# Binding the edge strand of a DUF7822 domain

A phenylalanine on a strand near the C terminus marks this site on a DUF7822 domain-containing protein from Alcanivoracaceae. A 64-residue minibinder pairs its first strand with that edge and lays its second helix alongside. All structures and binding effects here are computational predictions, with no experimental measurements behind them.

Target: MANRSYLYATDRVPARTPDQPKPLVRGLSEWGYAIPLCYRLLVSADTVICPSMIWELDDDVALAGDYDKGVKRLCEFLARIDWPEAAELVQEAEAFLNAPENRAAHIVLECAEIFDLEEAPLAQQNRDLFGSLADLDQEMERTLRHLNQVKPSAPGPLARMLNLQPANPLAPLHELGLGNWSNVLYFDFGED

Starting binder: RRYRVTVAFRKDDGSIEEIELIASDEDTFEEVLEKVRAKASPGVPQSLLEEIADKLVRQMADRR

Predicted complex (target, then binder):
């Protein structure tokens, strides 16, 4: 099983006892083995702990936030990235998240597969994730400084002479959670 | 290695479709695409079928 974090869009905060037609569920993105900064920014406005939309678990292992406020916060952060080659990744994210067919009232972050990598209870890890959102302003500042340190520059004379260049110079931008936008909701792998 | 794979995705009319297929990490993209097409409802756009197949190939590669 690949251990991923997932983003969804939905019209109602998930609940265990629905008495309505099933809510909208739209896949937005997924990321292997981590919970990216962009995902945490997206869920970080008016955030509540909620049940999973994907898994039948007794614990509340997801986070739901205001969609439009979360997208606004993300886009304000992305606009601060001083890295010209990032423009296509940033534009792609903004276009996808602002497309009318993808917008909803809430964005939901599902990390139970990530929590399964650790021994601690799933609900406790989700509460810890929720609490970590209070530190996002500091993390954004540290991330912007890091991106400035690692963004490509012209190779020096020695690097050009030795033909040494980064294999994927945009990897630090992708690792923020950019570049994997999709309406696929999930994959589940079993043994054949 | 072979997997029994369940995929859920949202269609243009807003409904959610779930399909189940057998895929191998030795399958090419085209082989995965044909398996997805065989299971998906008629009328699912080709671009969505290709997206599903591409992501499935990548996820199988990540699991190696």
């Amino acid at each position: 099983m690949a251990n991923r974090s997932y983003l969804y869009a939905t019209d109602r905060v998930p609940a265990r006892t629905p008495d309505q037609p099933k809510p909208l569920v739209r896949g937005l993105s997924e990321w292997g083995y981590a919970i990216p900064l962009c995902y945490r920014l997206l869920v970080s406005a008016d955030t509540v702990i909620c049940p999973s939309m994907i898994w039948e678990l007794d614990d509340d292992v997801a986070l739901a936030g205001d969609y439009d406020k979360g997208v606004k916060r993300l886009c304000e952060f992305l606009a601060r990235i001083d890295w010209p080659e990032a423009a296509e990744l940033v534009q792609e994210a903004e276009a996808f998240l602002n497309a009318p067919e993808n917008r909803a009232a809430h964005i939901v972050l599902e990390c139970a597969e990530i929590f399964d990598l650790e021994e601690a209870p799933l609900a406790q890890q989700n509460r810890d994730l929720f609490g970590s959102l209070a530190d996002l302003d500091q993390e954004m500042e540290r991330t912007l400084r890091h991106l400035n340190q690692v963004k490509p520059s012209a190779p020096g004379p020695l690097a050009r002479m030795l033909n040494l260049q980064p294999a994927n110079p945009l990897a630090p931008l992708h690792e923020l959670g950019l570049g994997n936008w999709s309406n696929v909701l999930y994959f589940d792998f079993g043994e054949d | 290695r072979r997997y029994r794979v369940t995929v859920a995705f949202r269609k243009d009319d807003g409904s959610i479709e779930e399909i189940e297929l057998i895929a191998s990490d030795e399958d090419t993209f085209e082989e995965v695409l044909e398996k997805v097409r065989a299971k998906a409802s008629p009328g699912v756009p080709q671009s969505l079928l290709e997206e599903i197949a591409d992501k499935l190939v990548r996820q199988m590669a990540d699991r190696r």

That phenylalanine is the target's F187, with F189 close by. Mutations always refer to the binder, and each trial is compared with the working design, the best so far.

## The paired strand

What does V7Q do to predicted affinity? It reduces it. The binder's V7 packs against target F187, whereas the glutamine variant finds no reliable pose. A polar amide is probably a poor substitute for a compact, strand-favoring hydrophobe against this ring.

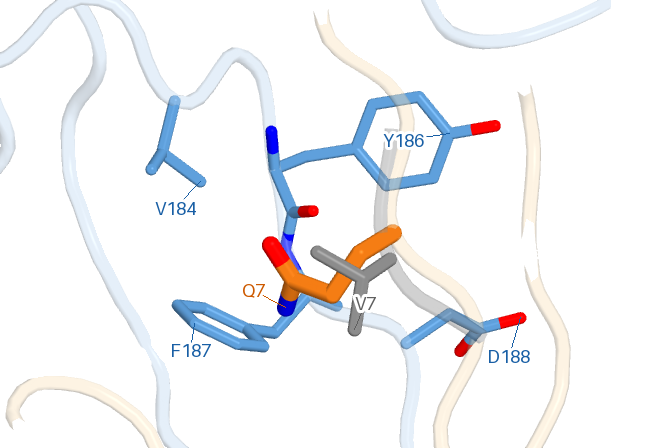
V7Q near target F187 and Y186, with the old side chain gray, the new one orange and target residues blue. In every panel, a dashed line is a polar contact in that particular model; the description keeps to bonds found in a majority of the models.

Is the design a worse binder after R10K/I16K? Yes, it is predicted to bind worse. Binder R10 touches target L24 and R26 and hydrogen-bonds to the V25 backbone, while binder I16 rests on target L185. The variant cannot be placed with confidence. Two lysines near the positive R26 may be unwelcome, but their effects cannot be separated.

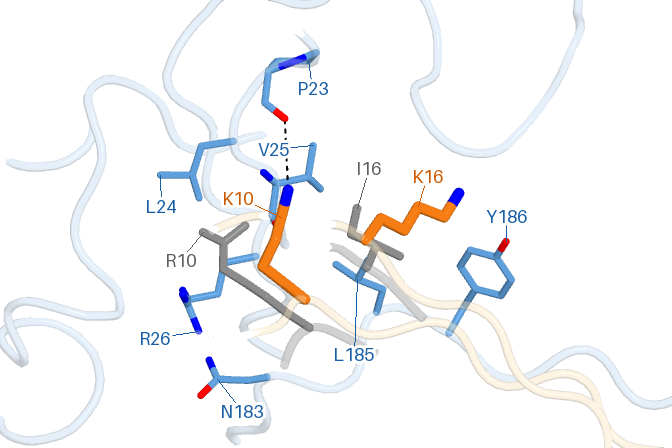
R10K/I16K beside target L24, V25, R26 and L185.

Is T6L expected to enhance affinity, reduce it or be neutral? It reduces it. Binder T6 pairs with target D188 through the backbone, and the leucine variant has no dependable pose. Leucine has the same backbone groups, so the cost may lie in losing threonine's preference for strands.

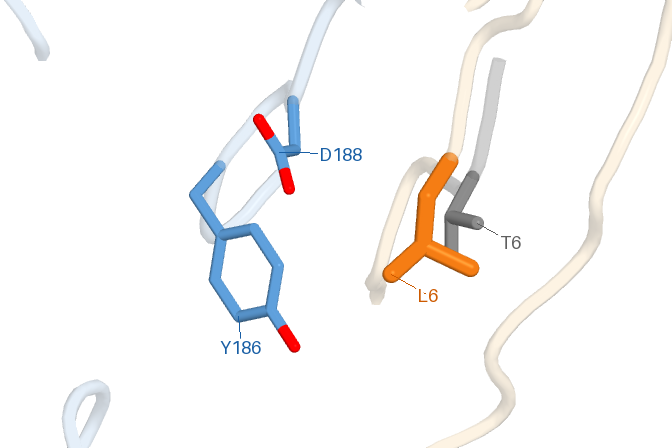
T6L beside target Y186 and D188.

Is V5T/R10Y a predicted gain, loss or wash? A loss. Threonine puts a hydroxyl where binder V5 meets target F189, and tyrosine replaces the arginine that reaches the target's V25 backbone. No convincing pose emerges, and either mutation could be responsible. The starting binder remains the working design.

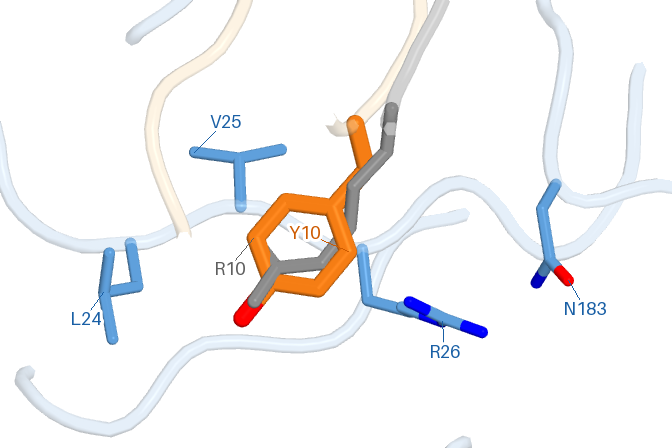
R10Y near target L24, V25 and R26.

## The helix face and the neighboring strand

Is it true that L56M/R58H changes binding very little? No, predicted binding improves. Binder R58 has no steady partner, but H58 packs against target M1, R4 and Y6 and hydrogen-bonds to Y6. Binder M56 keeps leucine's contact with F187 while giving up F189. Elsewhere, the binder's L48 and E51 engage target N183.

The histidine is a plausible source of the gain, since a compact, mostly neutral ring should suit target R4 better than another positive charge does. Neither mutation is tested alone, however, and both enter the working design.

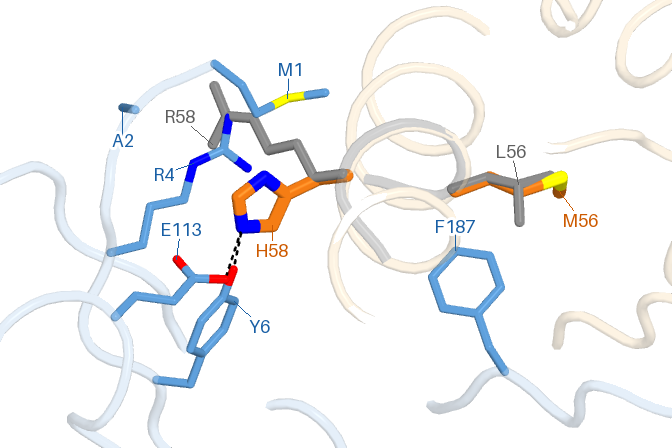
L56M/R58H with target M1, R4, Y6 and F187.

What is A8Y/M60I likely to do to binding? It is predicted to diminish it sharply. Binder A8 lies against target L185 and Y186 and pairs with their backbone, and binder M60 covers target F189. The variant has no reliable pose. Tyrosine may crowd the paired strands, though the branched isoleucine could also disturb the helix.

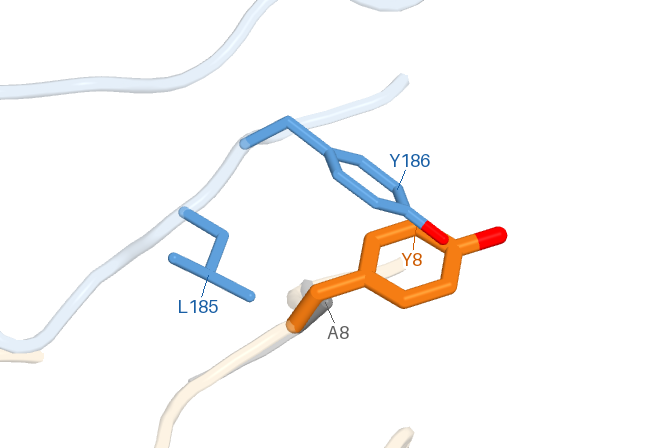
A8Y beside target L185 and Y186.

What does A8W alone do to predicted affinity? It reduces it greatly. The model no longer settles on a pose, and this time only the alanine against target L185 and Y186 has changed. Together with the tyrosine result, this suggests there is little room for a large ring.

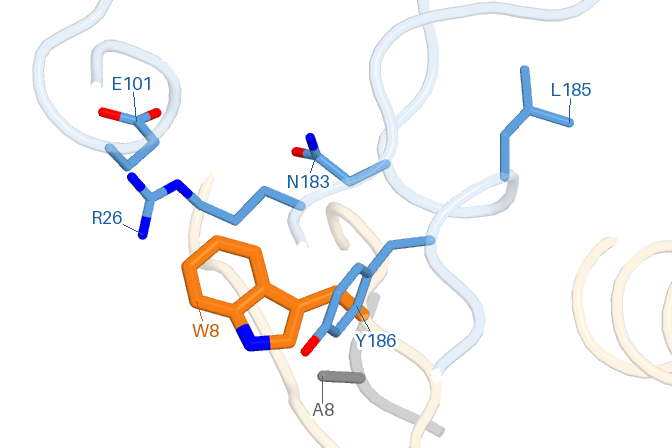
A8W among target R26, N183, L185 and Y186.

Does the design bind worse after K55R? Yes, much worse in the prediction. Binder K55 lies across target V184 and F187 and hydrogen-bonds to S182, while the arginine variant cannot be confidently placed. The charge is unchanged, so the broader guanidinium group may simply fit badly where a slender lysine fits well.

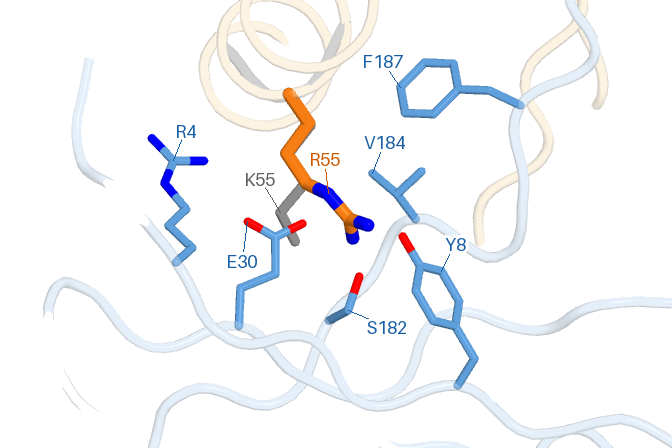
K55R near target E30, S182, V184 and F187.

## The aromatic patch and its polar rim

Does V5S/D62Q count as enhancing, reducing or neutral for predicted affinity? Reducing. Binder S5 still touches target F189 and adds a hydrogen bond to the D188 backbone. Binder Q62 meets target W55 and removes a negative charge near E113. These look helpful, but the binder's I22 loses target D192, and its R10 and E51 lose bonds to the target's backbone. Serine may cover F189 less well than valine, although the pair leaves the cause open.

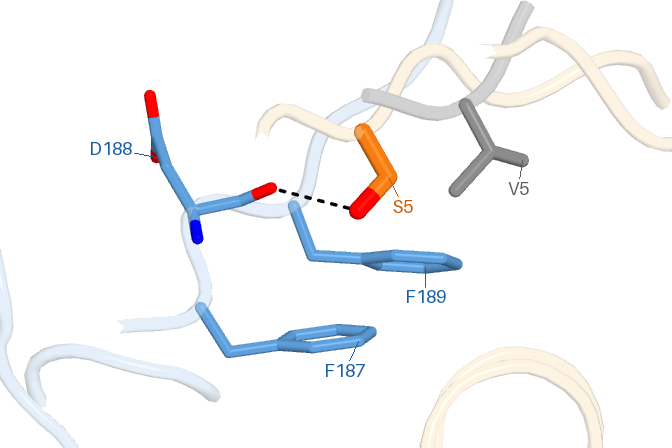
V5S beside target F187, D188 and F189.

Is M56D a gain, a loss or a wash in the model? A large loss. Binder M56 packs against target F187, as leucine did earlier, but the aspartate variant yields no trustworthy pose. Burying a short, charged side chain against an aromatic ring is probably costly.

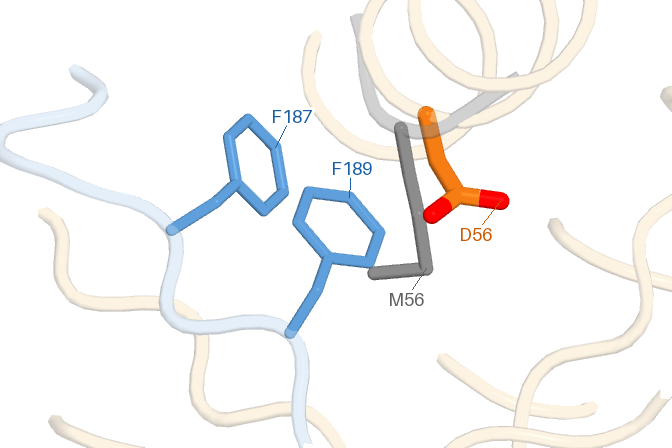
M56D facing target F187 and F189.

Is it true that R10E/D54H leaves binding almost unchanged? No, predicted binding deteriorates. In the working design, binder R10 forms a salt bridge with target E101 and hydrogen-bonds to N102, whereas E10 pairs with target R26. Binder H54 finds no steady partner, forfeiting the aspartate's salt bridge to target R4. The new pairing apparently fails to repay what is lost.

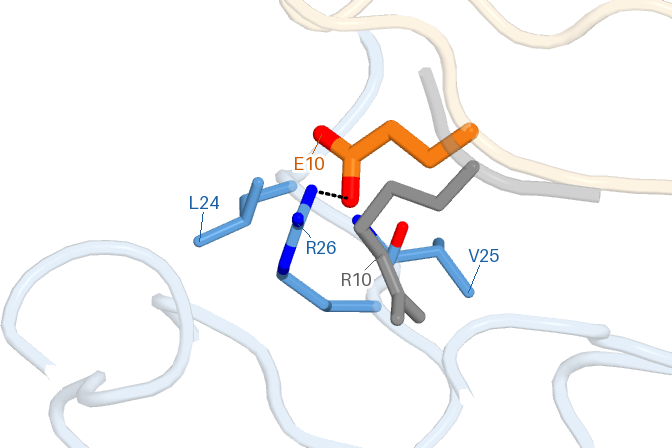
R10E beside target L24, V25 and R26.

## The helix end and the strand contacts

What is D54E/D62I likely to do to binding? It is predicted to enhance it. Binder E54 preserves the salt bridge to target R4 with a longer side chain. At position 62, an aspartate close to the target's negative E113 gives way to an isoleucine against W55. Trading repulsion for packing is a reasonable explanation, though the glutamate may contribute. Both mutations join the working design.

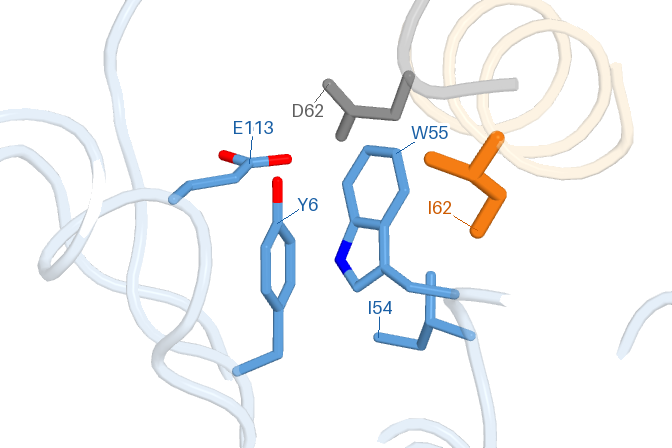
D62I near target W55 and E113.

What does F9N/I62L do to predicted affinity? It reduces it greatly. Binder L62 meets target W55 just as isoleucine does, and binder residue 9 only grazes target N183, V184 and L185 before and after. The contacts do not explain the drop. F9 may support the binder's own fold, but this pair cannot establish that.

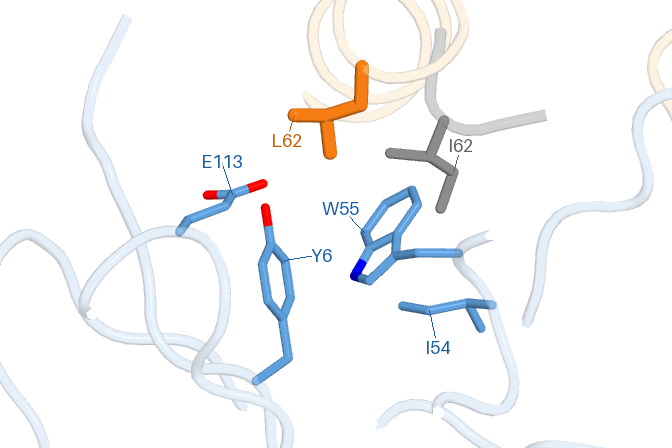
I62L near target I54, W55 and E113.

Is the design a worse binder after I62R? No, it is predicted to bind better. Binder R62 retains the packing against target W55 and also reaches E113, although binder K55 loses a salt bridge to target E30. Arginine plausibly suits this spot because its long stem can lie on tryptophan while its positive tip approaches acidic residues. The mutation is carried forward.

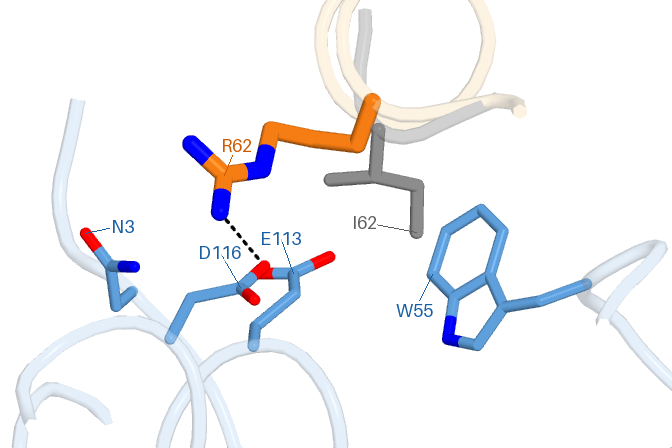
I62R with target N3, W55, E113 and D116.

Is V5G/Q46E expected to be affinity-enhancing, affinity-reducing or neutral? Strongly affinity-reducing. Binder G5 only brushes target D188 and F189, giving up valine's packing, and binder residue 46 has no steady target contact in either form. Glycine is the likelier cause, since it removes a side chain and can loosen a strand, but it is not tested alone.

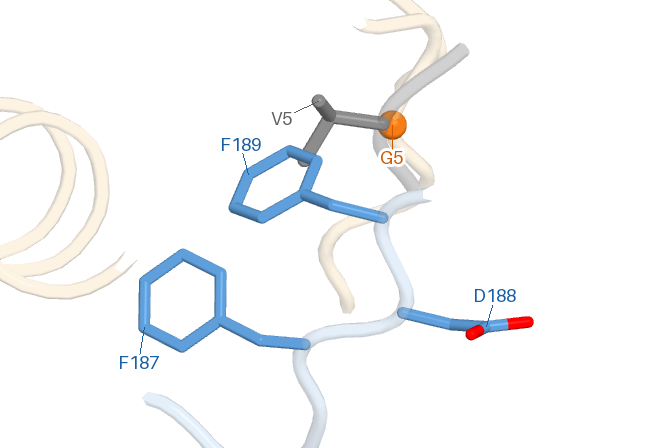
V5G beside target F187, D188 and F189.

## What the target favors

The best design carries D54E/L56M/R58H/D62R. It is predicted to bind far better than the start, with a confidently modelled interface.

Final binder: RRYRVTVAFRKDDGSIEEIELIASDEDTFEEVLEKVRAKASPGVPQSLLEEIAEKMVHQMARRR

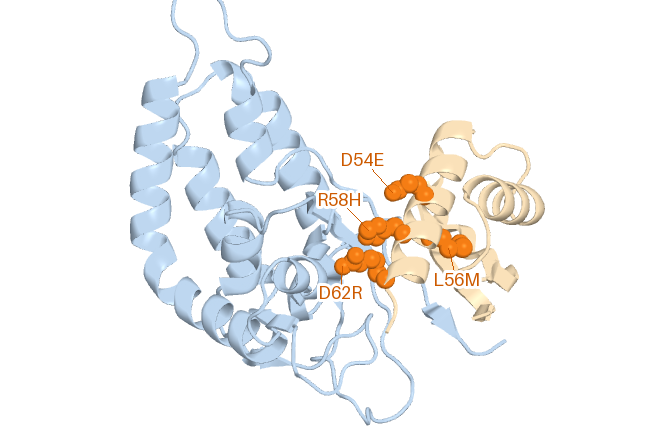
The final complex, with the target pale blue, the binder pale orange and side chains that differ from the start as orange spheres.

The predictions favor a binder strand whose R4 and T6 pair with the backbone of target G190 and D188, with nonpolar groups covering the two phenylalanines. Binder V7, M56 and the stem of K55 meet F187, while Y3, V5 and M60 meet F189.

Around that core, they favor an acid at binder position 54 for target R4, histidine at 58 for target Y6 and E113, and arginine at 62 for target W55 and E113. The arginines at binder positions 2 and 10 complement target D192 and E101.

The predictions disfavor polar or charged replacements at binder positions 7 and 56, leucine at 6, a large ring at 8 and arginine at 55. Keeping V5, F9 and R10 also looks prudent, though each is changed only alongside another mutation.